A tryptophan, the only one in the target, lies at one edge of the site examined here on the CSON014326 protein from Nematocera. The rest of the site comprises residues from two helices and the loop joining them.

Target sequence: MARNFYDVLQIPLDASQEEIKKSYQNLVLKHHPDKTNTESHTEFIEIDEAWKVLRDPEKRKQYDAELGQSRFDDKPIVHETLKKSDFEYDEESETYYHDCRCGGVYLIPDEFEANEDKAEKSLYIACDECSLVIELEKG

Starting minibinder sequence: SMRELRAARRYLRELRENLGEARRYLAAVRDDPEMARHAEIFRDAILDFRESIRETEARVRRLAQ

The two are predicted to dock like this:
């Protein structure tokens, strides 16, 4: 599996903003490139790239959502294929949901609602209680 | 607490050391056109260290009251 930004900064996925900053501070000075060392140059640039995204809570939120979807690159076995019209809207939580047969729910992530008109791929959503996965069709 | 104050003072010393090192790295690369991307990153890092120093100085003052 390819290195993600959390791997680059050597921190867990649930790291706090303070932990992200401290890791960046430690790493940016340890990977100082000299002109003849291309590996150190590459790592230095990667550290900066990871920091510029993860330091910004909005960019981090979008990155995490996209990272979560990348785990489905091998097309999971889906229980059901649904359209957004199959979801109900809960006004109190401001979320779109669909009941799972197990008693849990499938929730459409807020990060992907803004981009649904421009989406090129189906979304995969896992039940919050069991291992079932549904596919949310485009449009 | 006294533990929090000691930790904040330690962190402040580390930040000041890191700022000094970042300035030295910038000086080593700033005039080399092949290292322009590196110089930019060190300038950004220097600003980030200075911000963290200001925040940590304020925290030390609050904890020392």
């Amino acid at each position: 599996m390819a290195r993600n930004f959390y791997d680059v900064l050597q921190i867990p996925l649930d790291a706090s903003q303070e932990e992200i900053k401290k890791s960046y501070q430690n790493l940016v000075l340890k990977h100082h490139p000299d002109k003849t060392n291309t590996e150190s140059h590459t790592e230095f640039i990667e550290i900066d790239e990871a920091w510029k995204v993860l330091r910004d809570p909005e960019k981090r939120k979008q990155y995490d959502a996209e990272l979560g979807q990348s785990r489905f690159d091998d097309k999971p076995i889906v229980h059901e294929t649904l359209k957004k019209s199959d979801f109900e809207y809960d006004e109190e939580s401001e979320t779109y949901y669909h009941d799972c047969r197990c008693g849990g729910v499938y929730l459409i992530p807020d990060e992907f609602e803004a981009n649904e008109d421009k989406a090129e791929k189906s979304l995969y959503i896992a039940c919050d209680e069991c291992s079932l996965v549904i596919e949310l069709e485009k449009g | 607490s006294m533990r929090e104050l000691r930790a904040a003072r330690r962190y402040l010393r580390e930040l000041r050391e890191n700022l000094g090192e970042a300035r030295r790295y910038l000086a080593a690369v700033r005039d080399d056109p092949e290292m322009a991307r590196h110089a930019e990153i060190f300038r950004d890092a220097i600003l980030d260290f200075r911000e963290s120093i200001r925040e940590t100085e304020a925290r030390v003052r609050r904890l020392a009251q």

No binding measurements inform this account, in which structures and outcomes alike are predictions.

The 65-residue binder began with two helices facing the target. On the first, Tyr11 met target Lys22 and Gln25, while Asn18 and Tyr25 lay against target Leu29. On the second, His38, Ile41 and Phe42 surrounded target Phe44, and Asp48 hydrogen-bonded to target Trp51. Binder Asp44, Asp48 and Glu55 formed salt bridges with target Lys52, Arg55 and Lys21, respectively.

All mutations were in the binder. Each candidate was made from, and compared with, the best design so far, called the template.

## Candidate 1

D44H was predicted to impair binding. Asp44, on the binder's second helix, had paired with target Lys52, whereas histidine found no steady partner. Binder Met35 gained a contact with target His41, but in this template the lost salt bridge apparently mattered more.

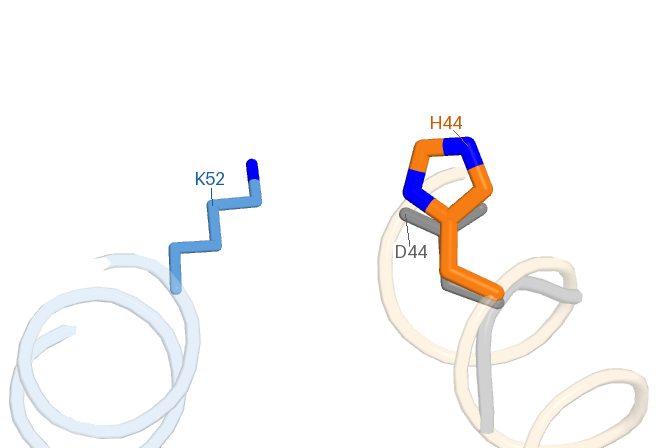
D44H near target Lys52, with the old side chain gray, the new one orange and target residues blue. Only one of the repeated predictions is pictured each time, with dashes for its possible hydrogen bonds; the discussion ignores those that don't recur across predictions.

## Candidate 2

Y11W+E21R+R37E was a poorer predicted binder. On the first helix, Trp11 still touched target Lys22 but lacked the tyrosine's hydrogen bond to target Gln25, and Arg21 made fuller contact with target Leu29. On the second, Glu37 stayed against target Ile45. The salt bridges to target Lys52 and Lys21 also disappeared, so polar losses may have outweighed the added packing.

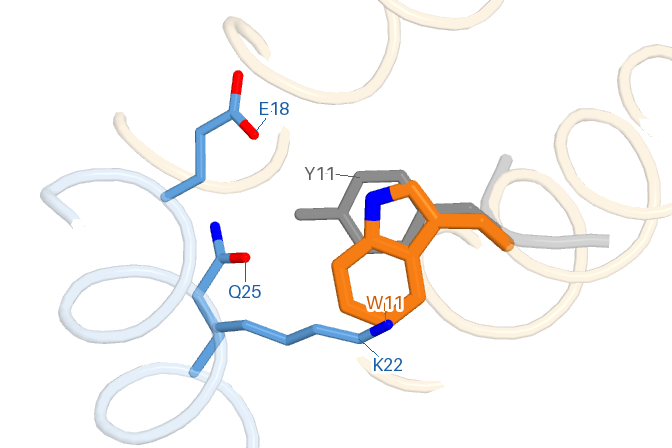
Y11W with target Glu18, Lys22 and Gln25.

## Candidate 3

N18W+R37V+S52N was predicted to bind far more weakly, and its placement on the target was uncertain. In the template, binder Asn18 had touched target Leu29, Arg37 had touched target Ile45, and Ser52 had hydrogen-bonded to target Gln25. The bulky tryptophan may have crowded the interface, although the three mutations could not be separated.

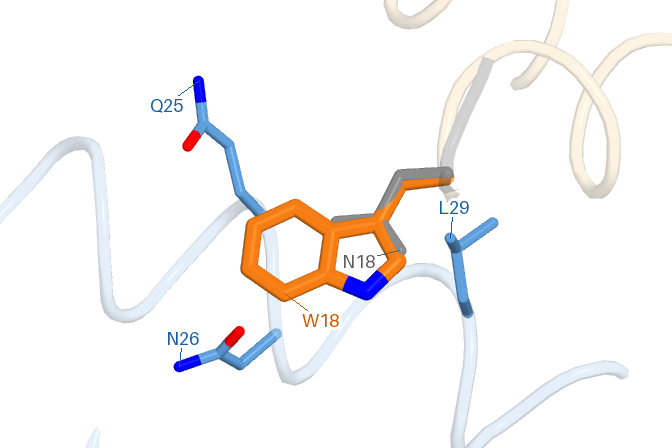
N18W laid onto the template's pose, with target Gln25, Asn26 and Leu29.

## Candidate 4

With M35F, the design was expected to be a weaker binder. Met35, in the loop between the binder's helices, had rested against target Pro33. Phenylalanine kept that contact and also reached target His41, so the contacts did not explain the decline.

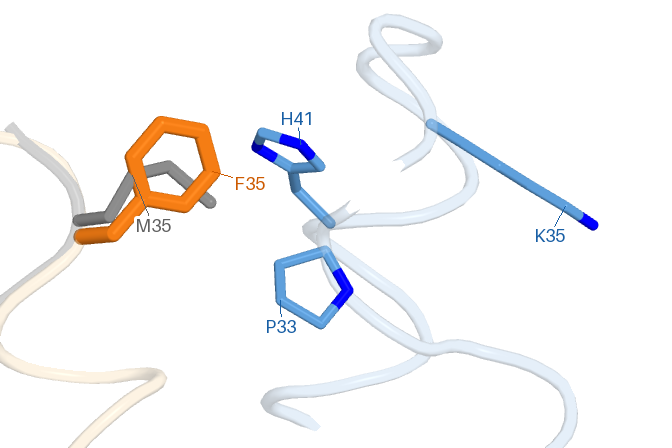
M35F with target Pro33, Lys35 and His41.

## Candidate 5

L15W+H38M+I41M was predicted to impair binding severely, leaving no reliable model of the complex. Leu15, on the first helix, had only grazed target Gln25. His38 and Ile41, on the second, had together covered target Pro33, His41, Phe44, Ile45 and Asp48. Flexible methionines may have fitted this patch poorly, or the tryptophan may have been too large.

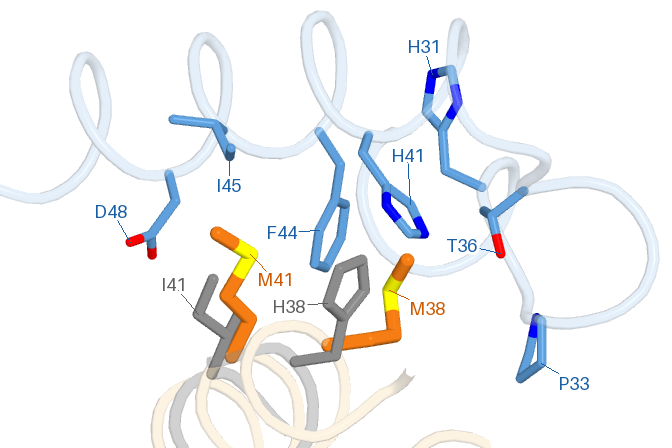
I41M and H38M with target residues including Pro33, His41, Phe44 and Ile45.

## Candidate 6

L15R+V29L+I41H was a much poorer predicted binder, with no dependable binding position. Binder Leu15 and Val29 had made little or no target contact, whereas Ile41 had lain against target Phe44, Ile45 and Asp48. A polar imidazole plausibly suited that largely nonpolar surface less well, but its effect was not isolated.

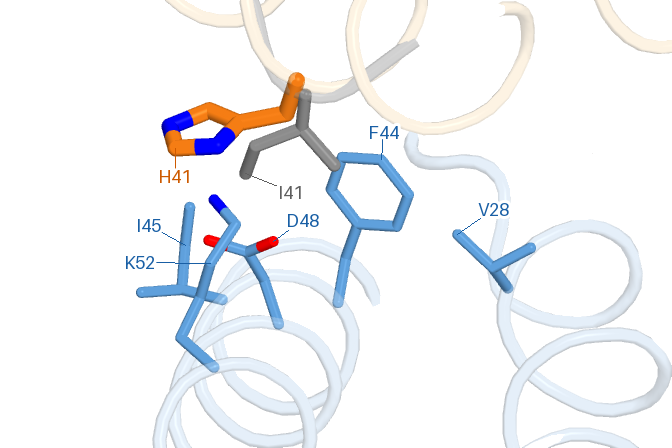
I41H laid onto the template's pose, with target Phe44, Ile45 and Asp48.

## Candidate 7

For L15K+R37E+I41L, binding was predicted to be far weaker, and the docking was unresolved. Leucine preserved the hydrophobicity of binder Ile41 but altered its branching, while Glu37 reversed a charge beside target Ile45. A requirement for isoleucine's shape was possible. However, every candidate mutated at position 41 had also lost Leu15, which could equally have been responsible.

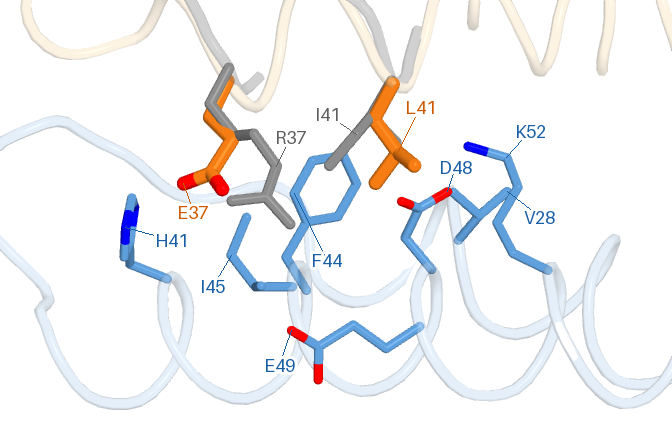
I41L and R37E laid onto the template's pose, with target Phe44, Ile45, Asp48 and Glu49.

## Candidate 8

Y11E+H38S+F42Y left predicted binding about the same. Binder Glu11 lost the tyrosine's contacts with target Lys22 and Gln25, and the small Ser38 only skimmed the patch that histidine had covered. Tyr42, on the second helix, retained target Phe44, reached Pro33 and hydrogen-bonded to His32. Binder Ser52 also gained a hydrogen bond to target Lys21. Gains and losses may have cancelled.

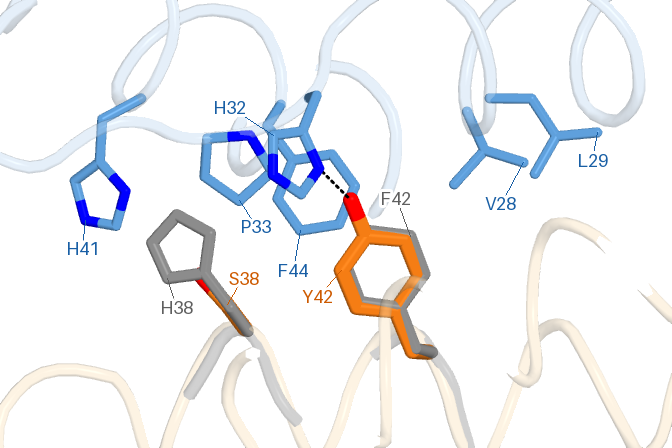
F42Y and H38S with target His32, Pro33, His41 and Phe44.

## Candidate 9

M35S was predicted to bind more weakly. The short, polar serine in the binder's loop lost methionine's contact with target Pro33. Because the larger phenylalanine had also fared worse, methionine's combination of reach and flexibility may have suited this position.

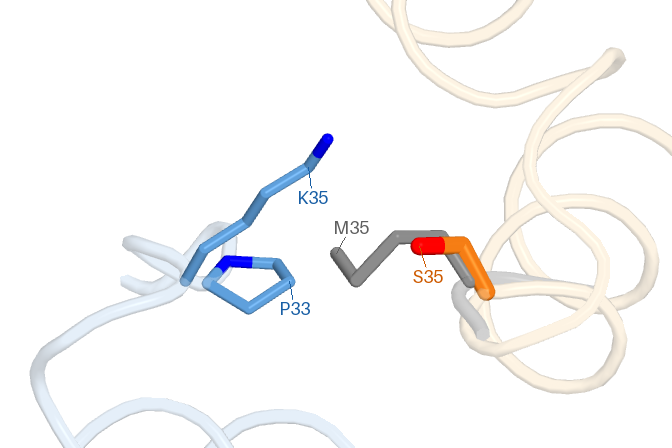
M35S with target Pro33 and Lys35.

## Candidate 10

F42Y alone was predicted to improve binding, and this candidate became the template. The binder's aromatic ring stayed against target Phe44, while the tyrosine added a hydrogen bond to the backbone of target His31. Loops often leave backbone groups available for such bonds, and the new hydroxyl probably anchored the binder there without sacrificing packing.

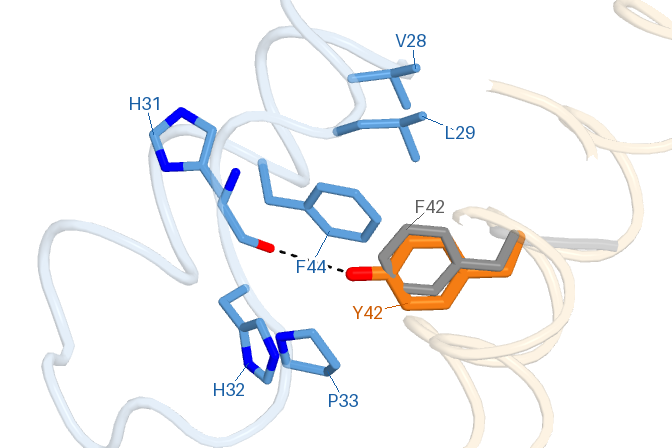
F42Y with target His31, His32, Pro33 and Phe44.

## Candidate 11

L15Y+Y25F+A45G was expected to be a much weaker binder, and no trustworthy complex emerged. Binder Tyr25 had spanned target Leu29, His32 and Pro33, while Leu15 and Ala45 had lightly touched target Gln25 and Tyr24, respectively. Added bulk at position 15, the missing hydroxyl at 25, or a helix-weakening glycine at 45 could each have contributed.

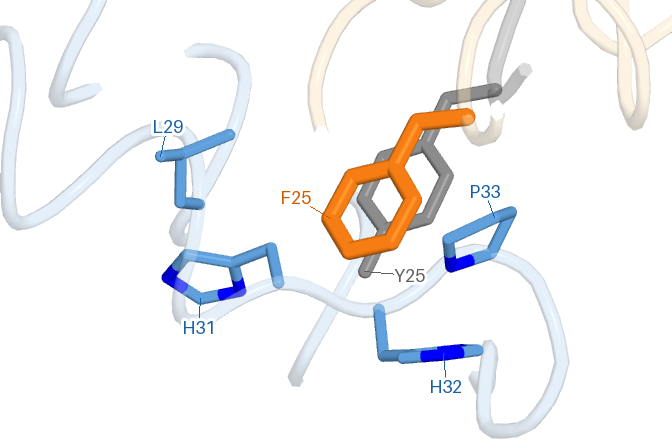
Y25F with target Leu29, His31, His32 and Pro33.

## Candidate 12

Y11E+A28M+D48A was a better predicted binder, and all three mutations were carried forward. On the first helix, Glu11 exchanged tyrosine's contacts for a salt bridge to target Lys22, despite the like charge of target Glu18 nearby. Met28 extended over target His32 and Pro33, where alanine had scarcely reached.

On the second helix, Ala48 gave up the bonds to target Trp51 and Arg55 and formed a backbone hydrogen bond with target Gln25. Binder Tyr42 and Ala45 gained packing against target Val28 and Tyr24, respectively, while Met35 left target Pro33 and Phe49 left target Val28. The binder may have settled into a closer fit, although no single mutation could be credited.

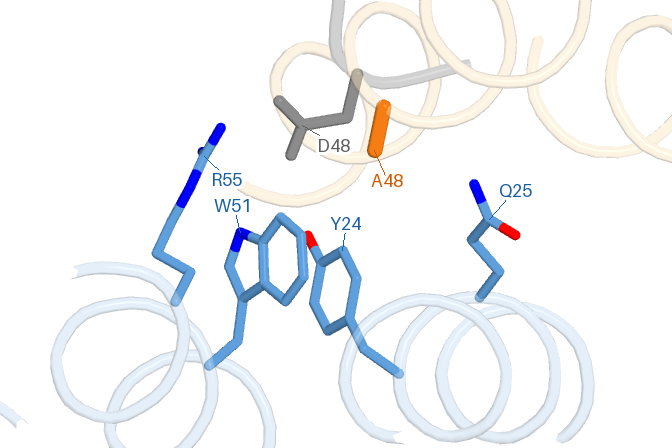
D48A with target Tyr24, Gln25, Trp51 and Arg55.

## Candidate 13

R9Q+E34R+D44H was predicted to bind more tightly and became the new template. Binder positions 9 and 34 had no steady target contact before or after. Asp44 had paired with target Lys52 but had also lain close to the negatively charged target Asp48. His44 instead rested against that aspartate and hydrogen-bonded to it, and binder Arg37 gained a salt bridge to target Glu49.

Relief of charge repulsion may have helped. D44H alone had impaired predicted binding in candidate 1, so any benefit presumably depended on the altered template or the accompanying mutations.

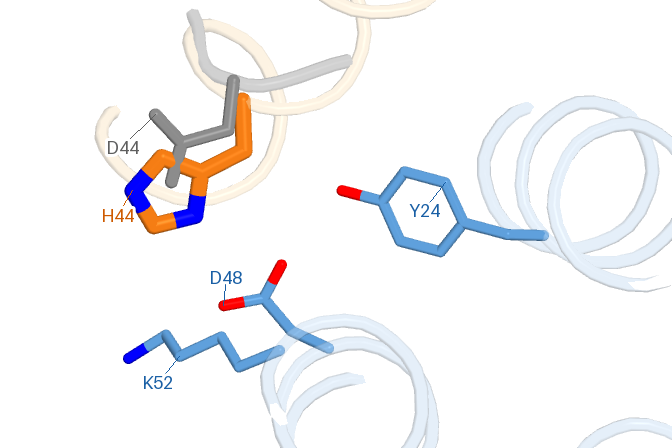
D44H with target Tyr24, Asp48 and Lys52.

## Candidate 14

Y42M was predicted to impair binding. Methionine touched target His32 and Phe44 but lost tyrosine's contacts with target Val28 and Pro33 and its hydrogen bond to the His31 backbone. Binder Met28 also withdrew from the target loop, and Tyr25 from target Leu29, suggesting that the tyrosine had helped hold its neighbors in place.

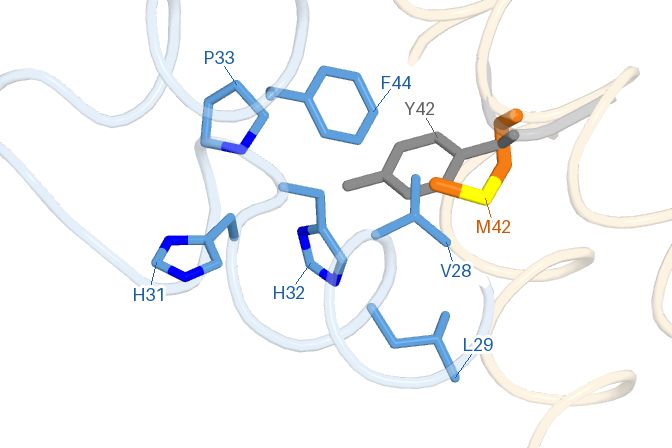
Y42M with target Val28, His31, His32, Pro33 and Phe44.

## Candidate 15

E21I+R30E+V60I made no appreciable difference to predicted binding and was not retained. Ile21, on the first helix, touched target Leu29 as glutamate had, so greater hydrophobicity brought no evident gain. Binder positions 30 and 60 remained without steady target contacts. The salt bridge from binder Arg37 to target Glu49 was lost at no apparent net cost.

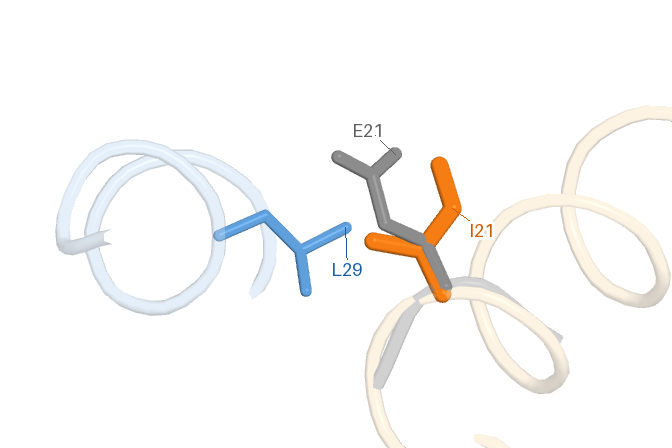
E21I with target Leu29.

## Candidate 16

With E11V+E21D+A22I, predicted binding was essentially unchanged, and the template was kept. On the first helix, Val11 lost both the salt bridge to target Lys22 and the repulsion from target Glu18. The shorter Asp21 drew back from target Leu29, while Ile22 reached target Val28 and Leu29 more fully than alanine had. The added nonpolar contact may have offset the losses.

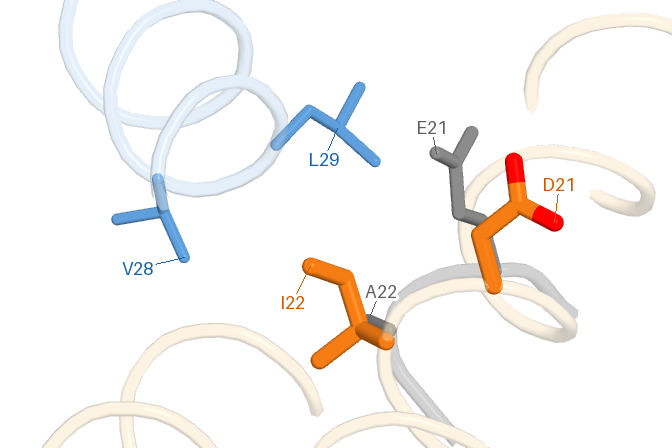
A22I and E21D with target Val28 and Leu29.

## Candidate 17

E21Y+A22S+Y42F was a far poorer predicted binder. Binder Tyr21 lost contact with target Leu29, which Ser22, like alanine, only brushed. Phe42 touched target His32 and Phe44 but lost Val28, Pro33 and the bond to the His31 backbone. Binder Tyr25 and Met28 also shed contacts with the target loop. This was consistent with a role for the Tyr42 hydroxyl, though the other mutations may have deepened the decline.

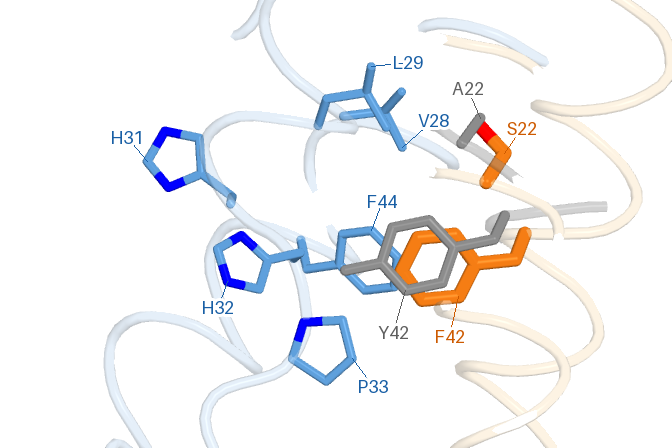
Y42F and A22S with target Val28, Leu29, His31, Pro33 and Phe44.

## Candidate 18

Y25V+H38S+S52D was predicted to bind much more weakly and could not be placed reliably. Smaller side chains replaced binder Tyr25, which had covered target Leu29, His32 and Pro33, and His38, which had met target His41 and Phe44. Aspartate replaced Ser52, a hydrogen-bond partner of target Lys21 and Gln25. H38S had appeared in the neutral candidate 8, so the other mutations were likelier causes, albeit in a different template.

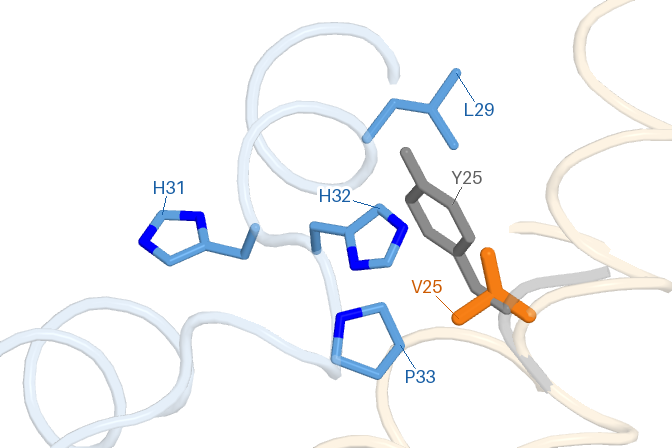
Y25V laid onto the template's pose, with target Leu29, His32 and Pro33.

## Candidate 19

N18L+Y42F+A45M was expected to be a far weaker binder, with its orientation left in doubt. Leucine replaced binder Asn18 beside target Leu29, and phenylalanine removed the hydroxyl that had bonded to the target His31 backbone. Binder Ala45 had sat close against target Tyr24 and Val28, where methionine may have lacked room. The individual effects were unresolved.

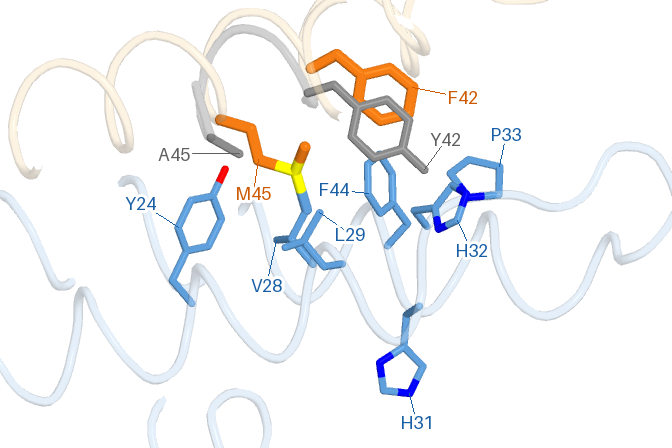
Y42F and A45M with target Tyr24, Val28, His31 and Phe44.

## Final design and target preferences

Candidate 13 was the best design overall, carrying R9Q+Y11E+A28M+E34R+F42Y+D44H+D48A. It was predicted to bind far more tightly than the starting design, and its interface was modelled with confidence.

Final sequence: SMRELRAAQRELRELRENLGEARRYLAMVRDDPRMARHAEIYRHAILAFRESIRETEARVRRLAQ

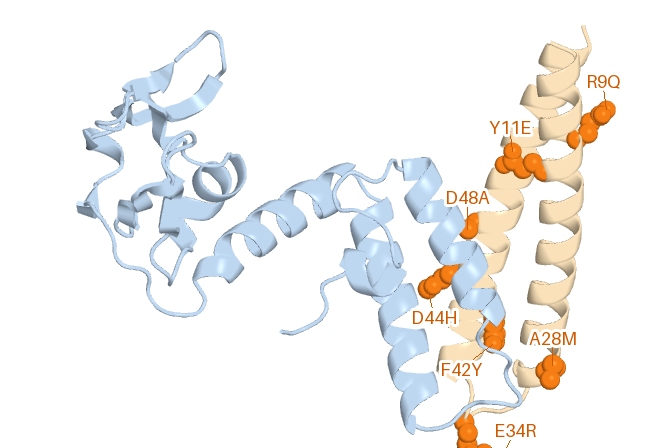
The final complex, with the target pale blue, the binder pale orange and side chains that differ from the start shown as orange spheres.

The predictions most clearly favored tyrosine at binder position 42, with its ring against target Val28, Pro33 and Phe44 and a hydrogen bond to the His31 backbone. Around it, they favored broad side-chain coverage: binder Tyr25 and Met28 over target His32 and Pro33, His38 and Ile41 over target Phe44, and Phe49 against target Gln25 and Leu29. Alanines at binder positions 45 and 48 fitted close to target Tyr24. Support for these surrounding residues came from modelled contacts and combined mutations only.

At the edges, the favored design offered acidic Glu51 and Glu55 to target Lys21, Ser52 to target Lys21 and Gln25, and His44 to target Asp48, although the value of that histidine depended on context. The original bonds to target Trp51 and Arg55 were dispensable, and binder positions 11 and 21 tolerated several side chains.

The predictions argued against replacing binder Tyr42 with phenylalanine or methionine and, in the starting design, against replacing Met35 with phenylalanine or serine. They also advised caution at binder Leu15, Asn18, Tyr25, Ile41, Ala45 and Ser52, since every candidate that altered one of these, always alongside other mutations, was a much poorer predicted binder.